Biochemist: Our target is an acetyltransferase from Bacteroidota, possibly a single domain of it, and the binder is a nanobody.

Target sequence: MWSHIGRTQISAGPRALIDIGDNTFINTGAVISSRKCIRIGSNCHIANDVVIMDDDFHDVASHTTNSGAQTIFIGNNVWLATRCIVLKGVSIGDGAVVAAGAVVTKDVPPYTLVGGVPAKPIRNIKPVEQTF

Starting nanobody: EVQLVESGGGLVQPGGSLRLSCAASGFNISGYVMAWFRQAPGKEREFVAESLSVTLAAYGASVVGRFTMSRDDSKNTVYLQMNSLRAEDTAVYYCAAILREEVGLDYDYWGQGTLVTVSS

This is the structural model for those sequences.
Amino acid sequence: MWSHIGRTQISAGPRALIDIGDNTFINTGAVISSRKCIRIGSNCHIANDVVIMDDDFHDVASHTTNSGAQTIFIGNNVWLATRCIVLKGVSIGDGAVVAAGAVVTKDVPPYTLVGGVPAKPIRNIKPVEQTF
Amino acid sequence: EVQLVESGGGLVQPGGSLRLSCAASGFNISGYVMAWFRQAPGKEREFVAESLSVTLAAYGASVVGRFTMSRDDSKNTVYLQMNSLRAEDTAVYYCAAILREEVGLDYDYWGQGTLVTVSS
Repeated sequence: MWSHIGRTQISAGPRALIDIGDNTFINTGAVISSRKCIRIGSNCHIANDVVIMDDDFHDVASHTTNSGAQTIFIGNNVWLATRCIVLKGVSIGDGAVVAAGAVVTKDVPPYTLVGGVPAKPIRNIKPVEQTF
Repeated sequence: EVQLVESGGGLVQPGGSLRLSCAASGFNISGYVMAWFRQAPGKEREFVAESLSVTLAAYGASVVGRFTMSRDDSKNTVYLQMNSLRAEDTAVYYCAAILREEVGLDYDYWGQGTLVTVSS
């Protein structure tokens, strides 16, 4: 099957795990590649051309026997905007939003908008109050 | 053909309240991040609030706790409830929109603005 613009790629190595929760949307061109473990919660939105990789591939190029892979955890209701990159070992809290083009090198607290290269907090996000 | 039309601005005394509306046409706001910005005379445009979804919003530090943004996707309209108004809230208020996937980039669509004057 050829989508000629933005084929989504989900790849797990021989002992790796990729686990994606219910109702999570993954747009075209996204790359989710695991050498260890990537867990993504429910109700997330993964926009086009997002990259989620728990390994930086330096071990392969150097022929080092020890993998540098580090587990990625992405919570529930997370938005990963267009072309953002999530690097190894990062945890992203529930309700966080990663701005378009951001490179996430450190953990993102829940309900936080982060952006830039490297990503830094921009502002706090508030749940809209329910009258019930 | 896309339009954002703000309304509800006017003159109000300090401590008062106003509710702004922004009606969208030419697109469906459900797929968009909607926001309010303001610009006072002689100053740069300032972020006020954004509705990331029907359940999530964010606010500028100068207005947090006083302003509340909401959206009604069935009416293609967003609102800004402004309470405890101060003189420094005097500005032209603009509605803006961007695709959800492009949050963090410059907003694509802008309204013409509505003037809010807070004066005794």

With residues numbered sequentially along each chain, not by an antibody scheme, how does this design sit?

Structural biologist: Mainly on CDR2 and CDR3. In CDR2, E50 forms a salt bridge with target R123, L52 and L56 rest on target I125, and T55 and A57 pair backbones with target V128 and K126. CDR3 reaches target H45, W79, T82 and A100. All structures and outcomes here are computed predictions, not measurements. Each variant is compared with the best design so far, the reference.

Biochemist: Binder L52 leans on target I125. Is L52D predicted to bind more strongly or more weakly?

Structural biologist: Far more weakly, and no reliable pose emerges. Burying a carboxylate against a hydrophobic patch probably costs too much lost hydration.

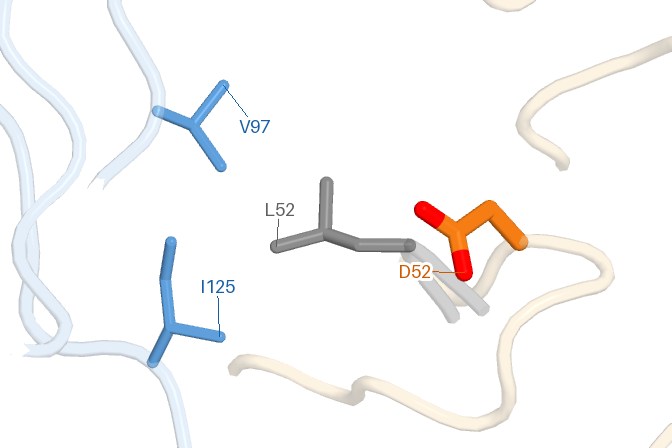
L52D near target V97 and I125, with the old side chain gray, the new one orange and target residues blue. Dashes in these pictures mark polar contacts in a single prediction; the text follows the consensus of the predictions, so the two can differ.

Biochemist: G104 in CDR3 just grazes target A99. Would G104V strengthen the grip?

Structural biologist: No, the predicted grip weakens drastically, leaving the placement uncertain. Valine may not fit, or the loop may need a backbone shape that glycine allows.

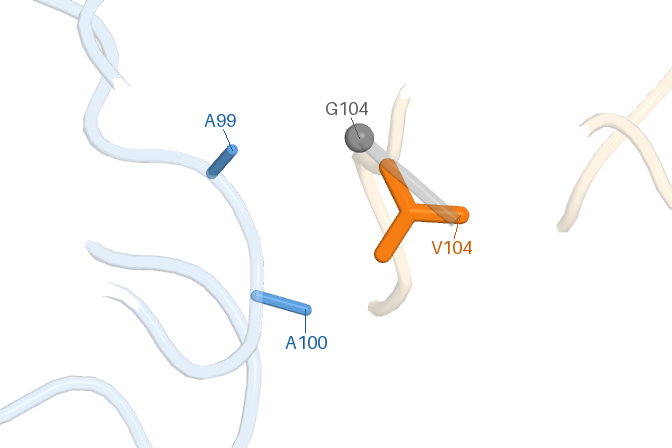
G104V beside target A99 and A100.

Biochemist: L52Y puts a ring where leucine meets target I125. What is the predicted effect?

Structural biologist: None. Tyrosine keeps target I125 and adds W79, so there seems to be room for a ring, without clear benefit.

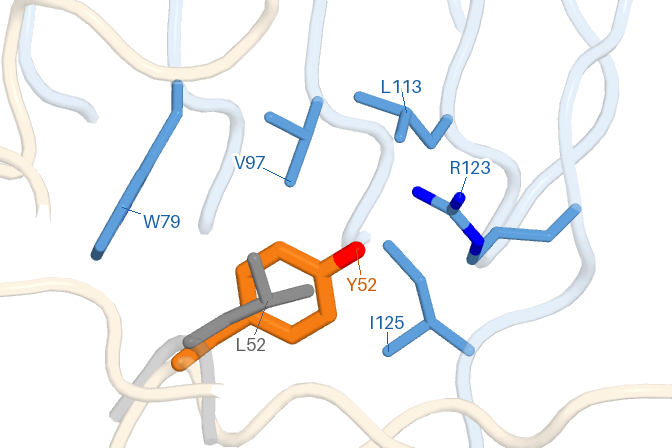
L52Y among target W79, V97, L113, R123 and I125.

Biochemist: Take L56A/R100F/E101L/G104N. L56 touches target Y111 and I125, R100 lies on target W79, E101 hydrogen-bonds to target H45 and T82, and G104 skims target A99. Is this a gain-of-binding variant?

Structural biologist: No, it is predicted to lose heavily, with no trustworthy pose. Lost packing, a lost hydrogen-bonding side chain or the replaced glycine could each be responsible.

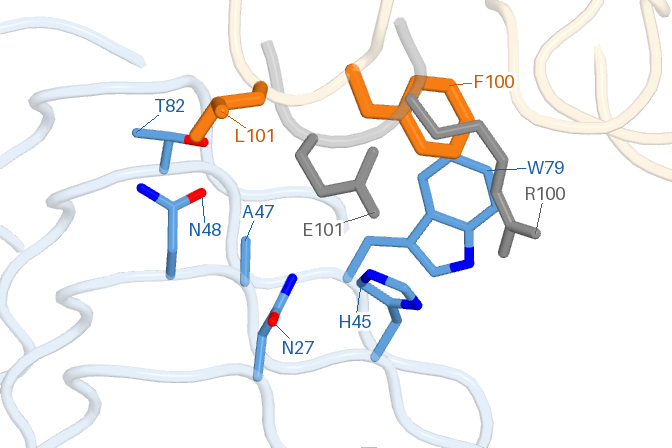
E101L and R100F laid onto the reference pose, near target N27, H45, A47, N48, W79 and T82.

Biochemist: In S30G/L52F/V54R/D108S, L52 contacts target I125, V54 brushes target V128, and the others have no lasting contact. Stronger or weaker?

Structural biologist: Neither; predicted binding is equivalent. F52 packs against target V97, L113 and I125, while R54 only grazes target V128 and Q130. A ring again seems acceptable at 52, though opposing effects could be cancelling.

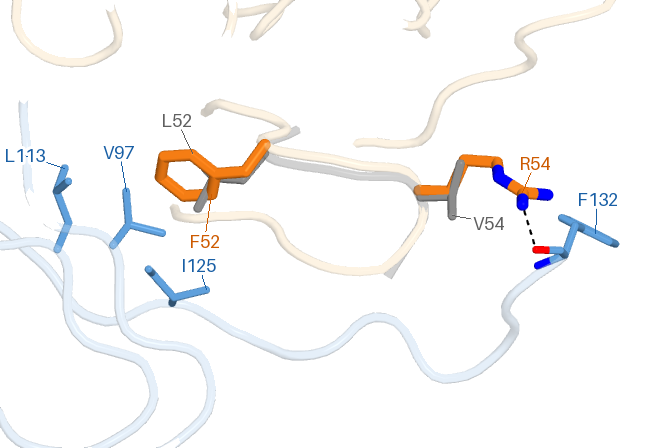
L52F and V54R with target V97, L113, I125 and F132.

Biochemist: E101 hydrogen-bonds to target H45 and T82 and packs against H45 and A47. Would E101D tighten the hold?

Structural biologist: Yes, predicted binding strengthens, and this becomes the reference. Aspartate keeps the hydrogen bonds and the contact with target A47, giving up the packing on H45. The shorter chain may position the same carboxylate with less flexibility to lose.

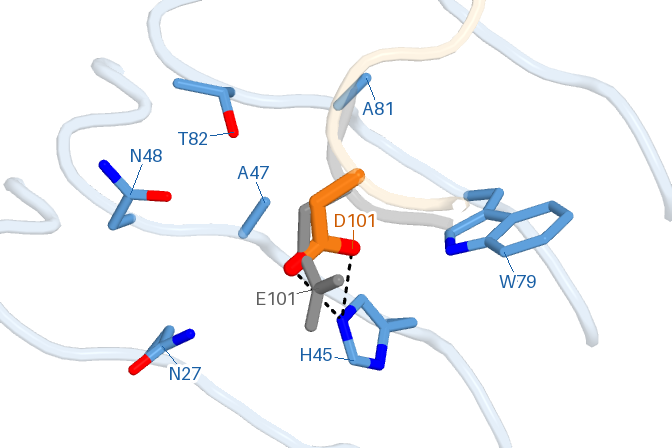
E101D among target N27, H45, A47, N48, W79, A81 and T82.

Biochemist: Binder V103 pairs its backbone with target A100. A verdict on V103Y?

Structural biologist: Decline, by prediction. Yet tyrosine keeps that pairing, packs against target W79, V97 and L113, and hydrogen-bonds to target R123, while binder D101 gains a bond to target N27. These contacts don't explain the loss; the ring may strain the loop.

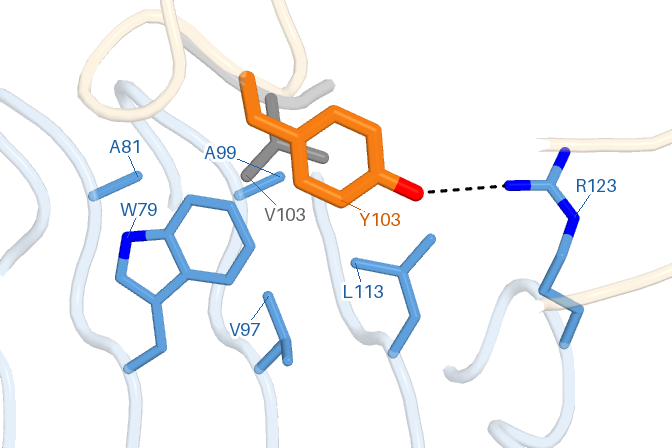
V103Y with target W79, A81, V97, A99, L113 and R123.

Biochemist: S51 in CDR2 has no stable contact with the target. Does S51Y count as a gain?

Structural biologist: No, modelled binding falls. Tyrosine reaches target V128, but its bulk may disturb the shape of CDR2.

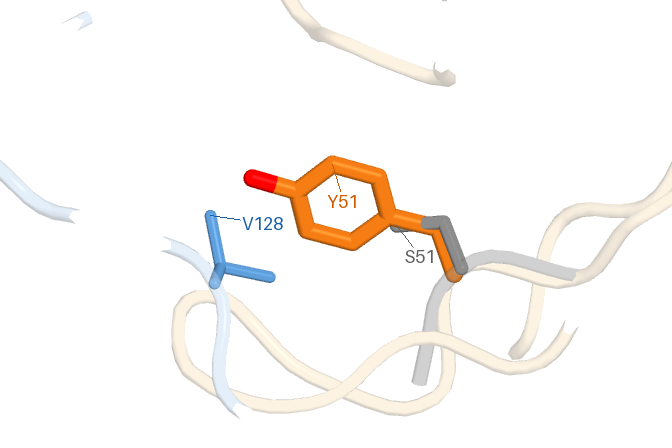
S51Y beside target V128.

Biochemist: Binder L105 rests on target A100. Is L105W the stronger or the weaker binder?

Structural biologist: Neither, as modelled. Tryptophan packs against target T82 and A100 and hydrogen-bonds to the A100 backbone. The site apparently accepts bulk without rewarding it.

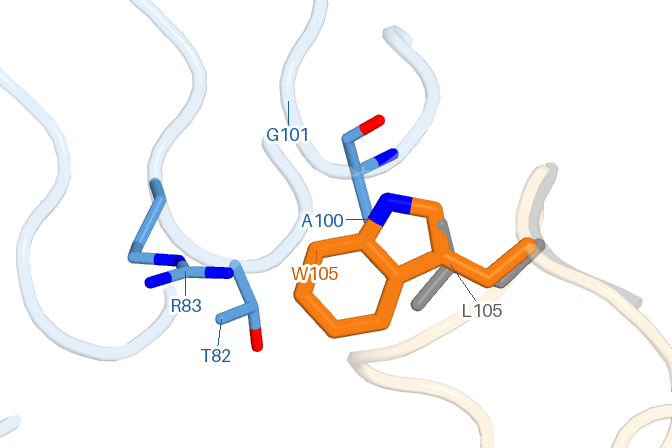
L105W near target T82, R83, A100 and G101.

Biochemist: Binder E102 hardly reaches target A100. Would E102L improve the grip?

Structural biologist: Yes, the predicted grip improves, so E102L joins E101D in the reference. Leucine settles against target T82, plausibly replacing an underused charge with useful nonpolar contact.

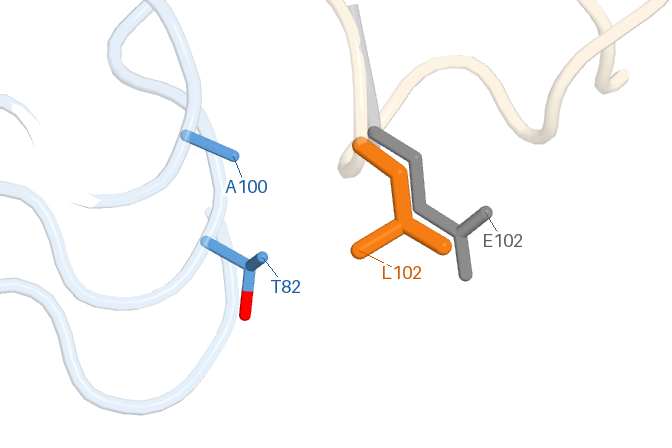
E102L with target T82 and A100.

Biochemist: Consider Y59H/L102Y/V103N/G104F. The old residues meet target K126, T82, A100 and, faintly, A99, respectively. How would you sum it up?

Structural biologist: A steep predicted decline, without a dependable pose. Losing G104 is a suspect, since valine alone was so costly there, but the substitutions can't be separated.

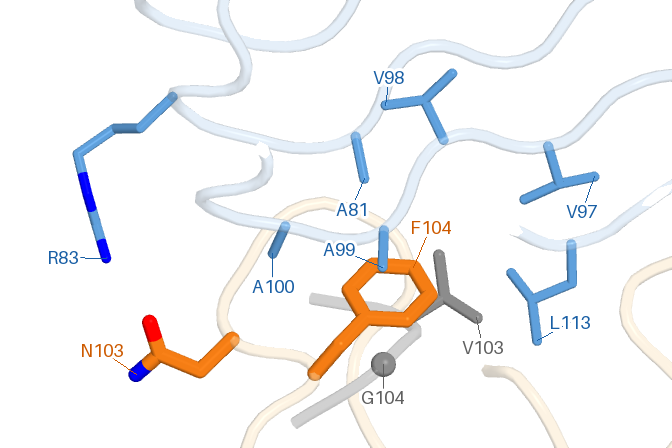
V103N and G104F laid onto the reference pose, near target A81, R83, V97, V98, A99, A100 and L113.

Biochemist: In L56R/A58I/R100M/L105I, L56 lies against target Y111 and I125, and the others against target R123, W79 and A100, respectively. Does it gain binding?

Structural biologist: No, the predicted loss is large and the docking unresolved. Arginine at 56 and isoleucine at 58 could bring charge and crowding near target R123 and K126, though neither is tested alone.

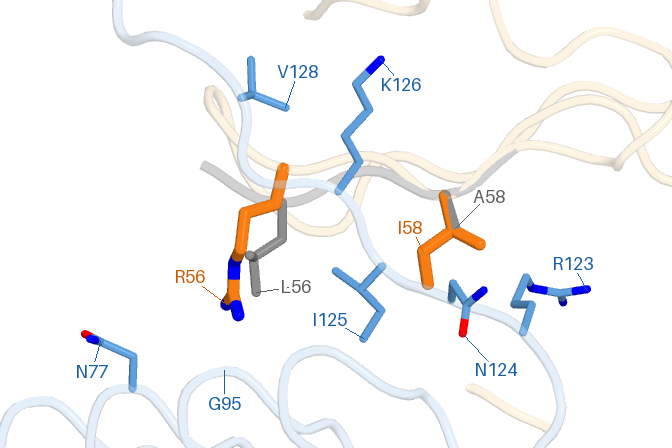
L56R and A58I laid onto the reference pose, near target N77, G95, R123, N124, I125, K126 and V128.

Biochemist: What about V33D/L52F/L56M/D106E? In the reference, V33 touches target W79, L52 target W79 and I125, and L56 target Y111 and I125, while D106 makes no steady contact. Stronger or weaker?

Structural biologist: Stronger in the prediction, and all of them enter the reference. M56 keeps leucine's partners and adds target K126 and P127. F52 lies on target W79 and V97, and D101 gains a hydrogen bond to target W79. Neither D33 nor E106 holds a contact. Broader packing may explain the gain, but no single substitution can take the credit.

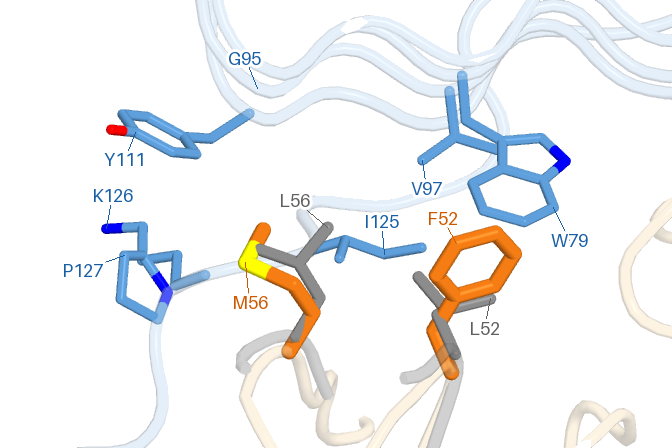
L56M and L52F with target W79, G95, V97, Y111, I125, K126 and P127.

Biochemist: Take F52D/R100P/D101L/Y107L. F52 and R100 both touch target W79, D101 bonds to target H45, W79 and T82, and Y107 grazes target R123. Would it hold more firmly?

Structural biologist: No, the predicted hold is far weaker, with no credible pose. Aspartate at 52 was already damaging alone, and leucine at 101 cannot make side-chain hydrogen bonds, so several causes are plausible.

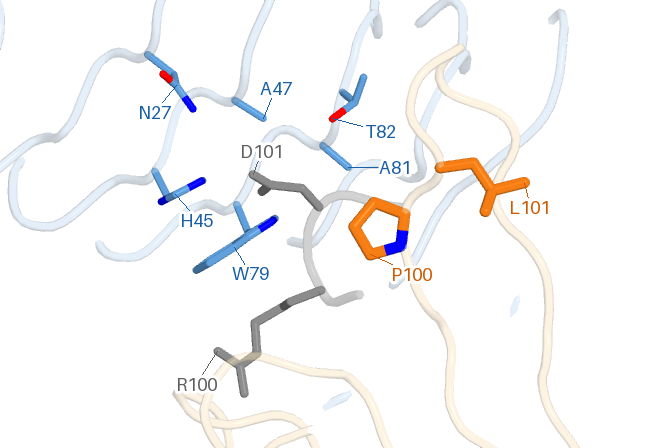
D101L and R100P laid onto the reference pose, near target N27, H45, A47, W79, A81 and T82.

Biochemist: Binder R100 lies against target W79. Your word for R100W?

Structural biologist: Decline, and a large one in the prediction. Tryptophan packs on target H45 and W79, F52 picks up target I125, and D101 trades its bond to target W79 for one to N27. Arginine may offer a cation–π interaction, or the rigid ring may disturb the polar network next door.

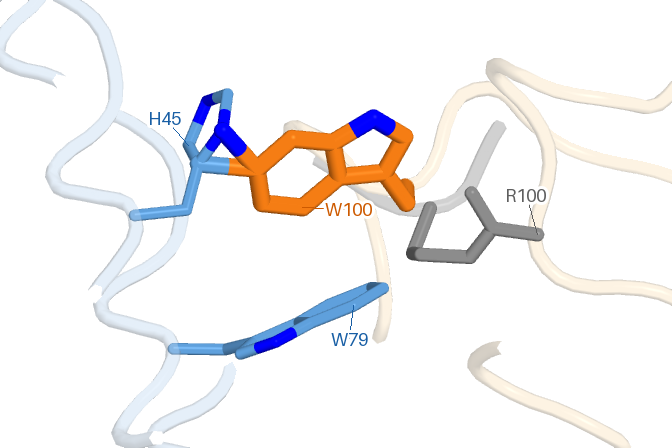
R100W beside target H45 and W79.

Biochemist: V103K replaces the valine whose backbone pairs with target A100. Is that a gain-of-binding variant?

Structural biologist: No, computed binding drops sharply. The pairing survives and lysine touches target L113, but its positive charge sits near target R123. D101 loses its bond to target W79, and L105 shifts from target A100 to I122. Repulsion is likely, and since tyrosine also fared worse, size may matter too.

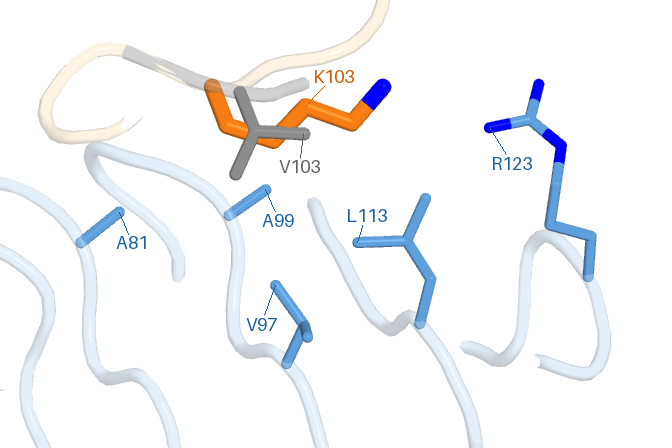
V103K with target A81, V97, A99, L113 and R123.

Biochemist: D101 hydrogen-bonds to target H45, W79 and T82 and touches A47. Is D101K stronger or weaker?

Structural biologist: Much weaker by prediction, with no well-defined pose. Lysine is longer and cannot accept hydrogen bonds as a carboxylate does, which probably dismantles that network.

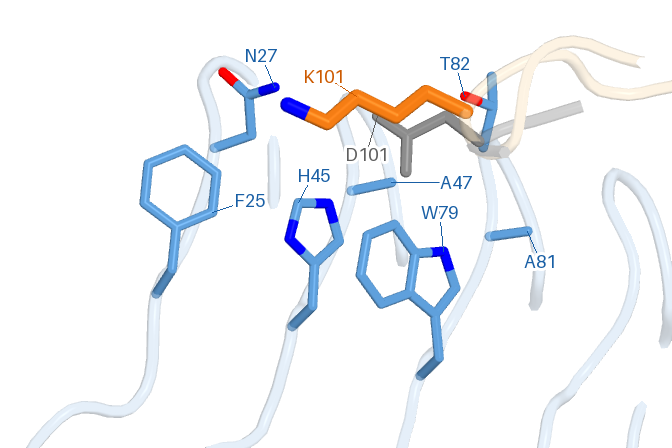
D101K laid onto the reference pose, near target F25, N27, H45, A47, W79, A81 and T82.

Biochemist: In E50W/F52Y/R100I/V103M, E50 makes the salt bridge to target R123, F52 and R100 contact target W79, and V103 pairs with target A100. Would the grip strengthen?

Structural biologist: No, it is predicted to weaken greatly, and the pose is unreliable. Tyrosine at 52 was tolerated earlier, so suspicion falls on the lost salt bridge and the CDR3 substitutions.

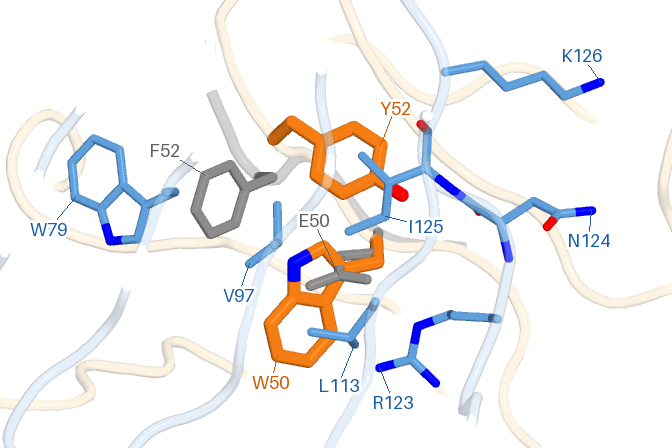
F52Y and E50W laid onto the reference pose, near target W79, V97, L113, R123, N124, I125 and K126.

Biochemist: Which design comes out best overall?

Structural biologist: The one carrying V33D/L52F/L56M/E101D/E102L/D106E. It is predicted to bind far better than the start, with a confidently modelled interface.

Final nanobody: EVQLVESGGGLVQPGGSLRLSCAASGFNISGYDMAWFRQAPGKEREFVAESFSVTMAAYGASVVGRFTMSRDDSKNTVYLQMNSLRAEDTAVYYCAAILRDLVGLEYDYWGQGTLVTVSS

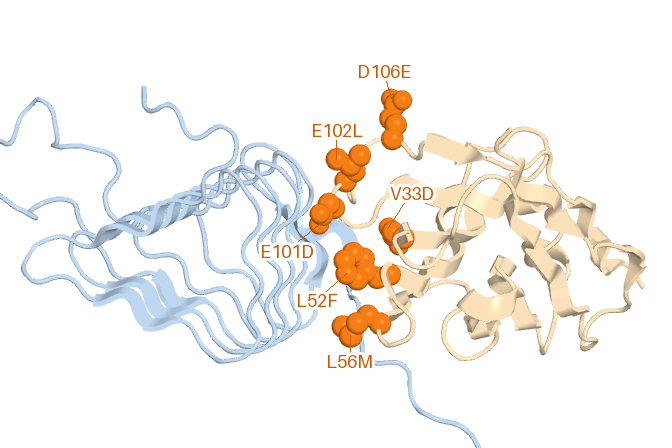
The whole final complex, with the target pale blue, the binder pale orange and side chains that differ from the start as orange spheres.

Biochemist: So what does this target want from a binder?

Structural biologist: In CDR2, the predictions favor leucine or an aromatic ring at 52, facing the hydrophobic patch around target W79, V97 and I125, and a nonpolar chain such as methionine at 56, against target Y111 and I125. The best design also retains E50 opposite target R123 and the backbone bonds from 55 and 57, though these are never tested alone.

In CDR3, they favor arginine at 100 against target W79, a short carboxylate at 101 bonding to target H45 and W79, leucine at 102 on target T82, compact valine at 103 and glycine at 104. Position 105 accepts leucine or tryptophan.

They argue against aspartate at 52, lysine at 101 or 103, and added bulk at 51, 100, 103 or 104. Extra contacts alone often bring no predicted gain, and fitting the space and the local charge appears to matter more.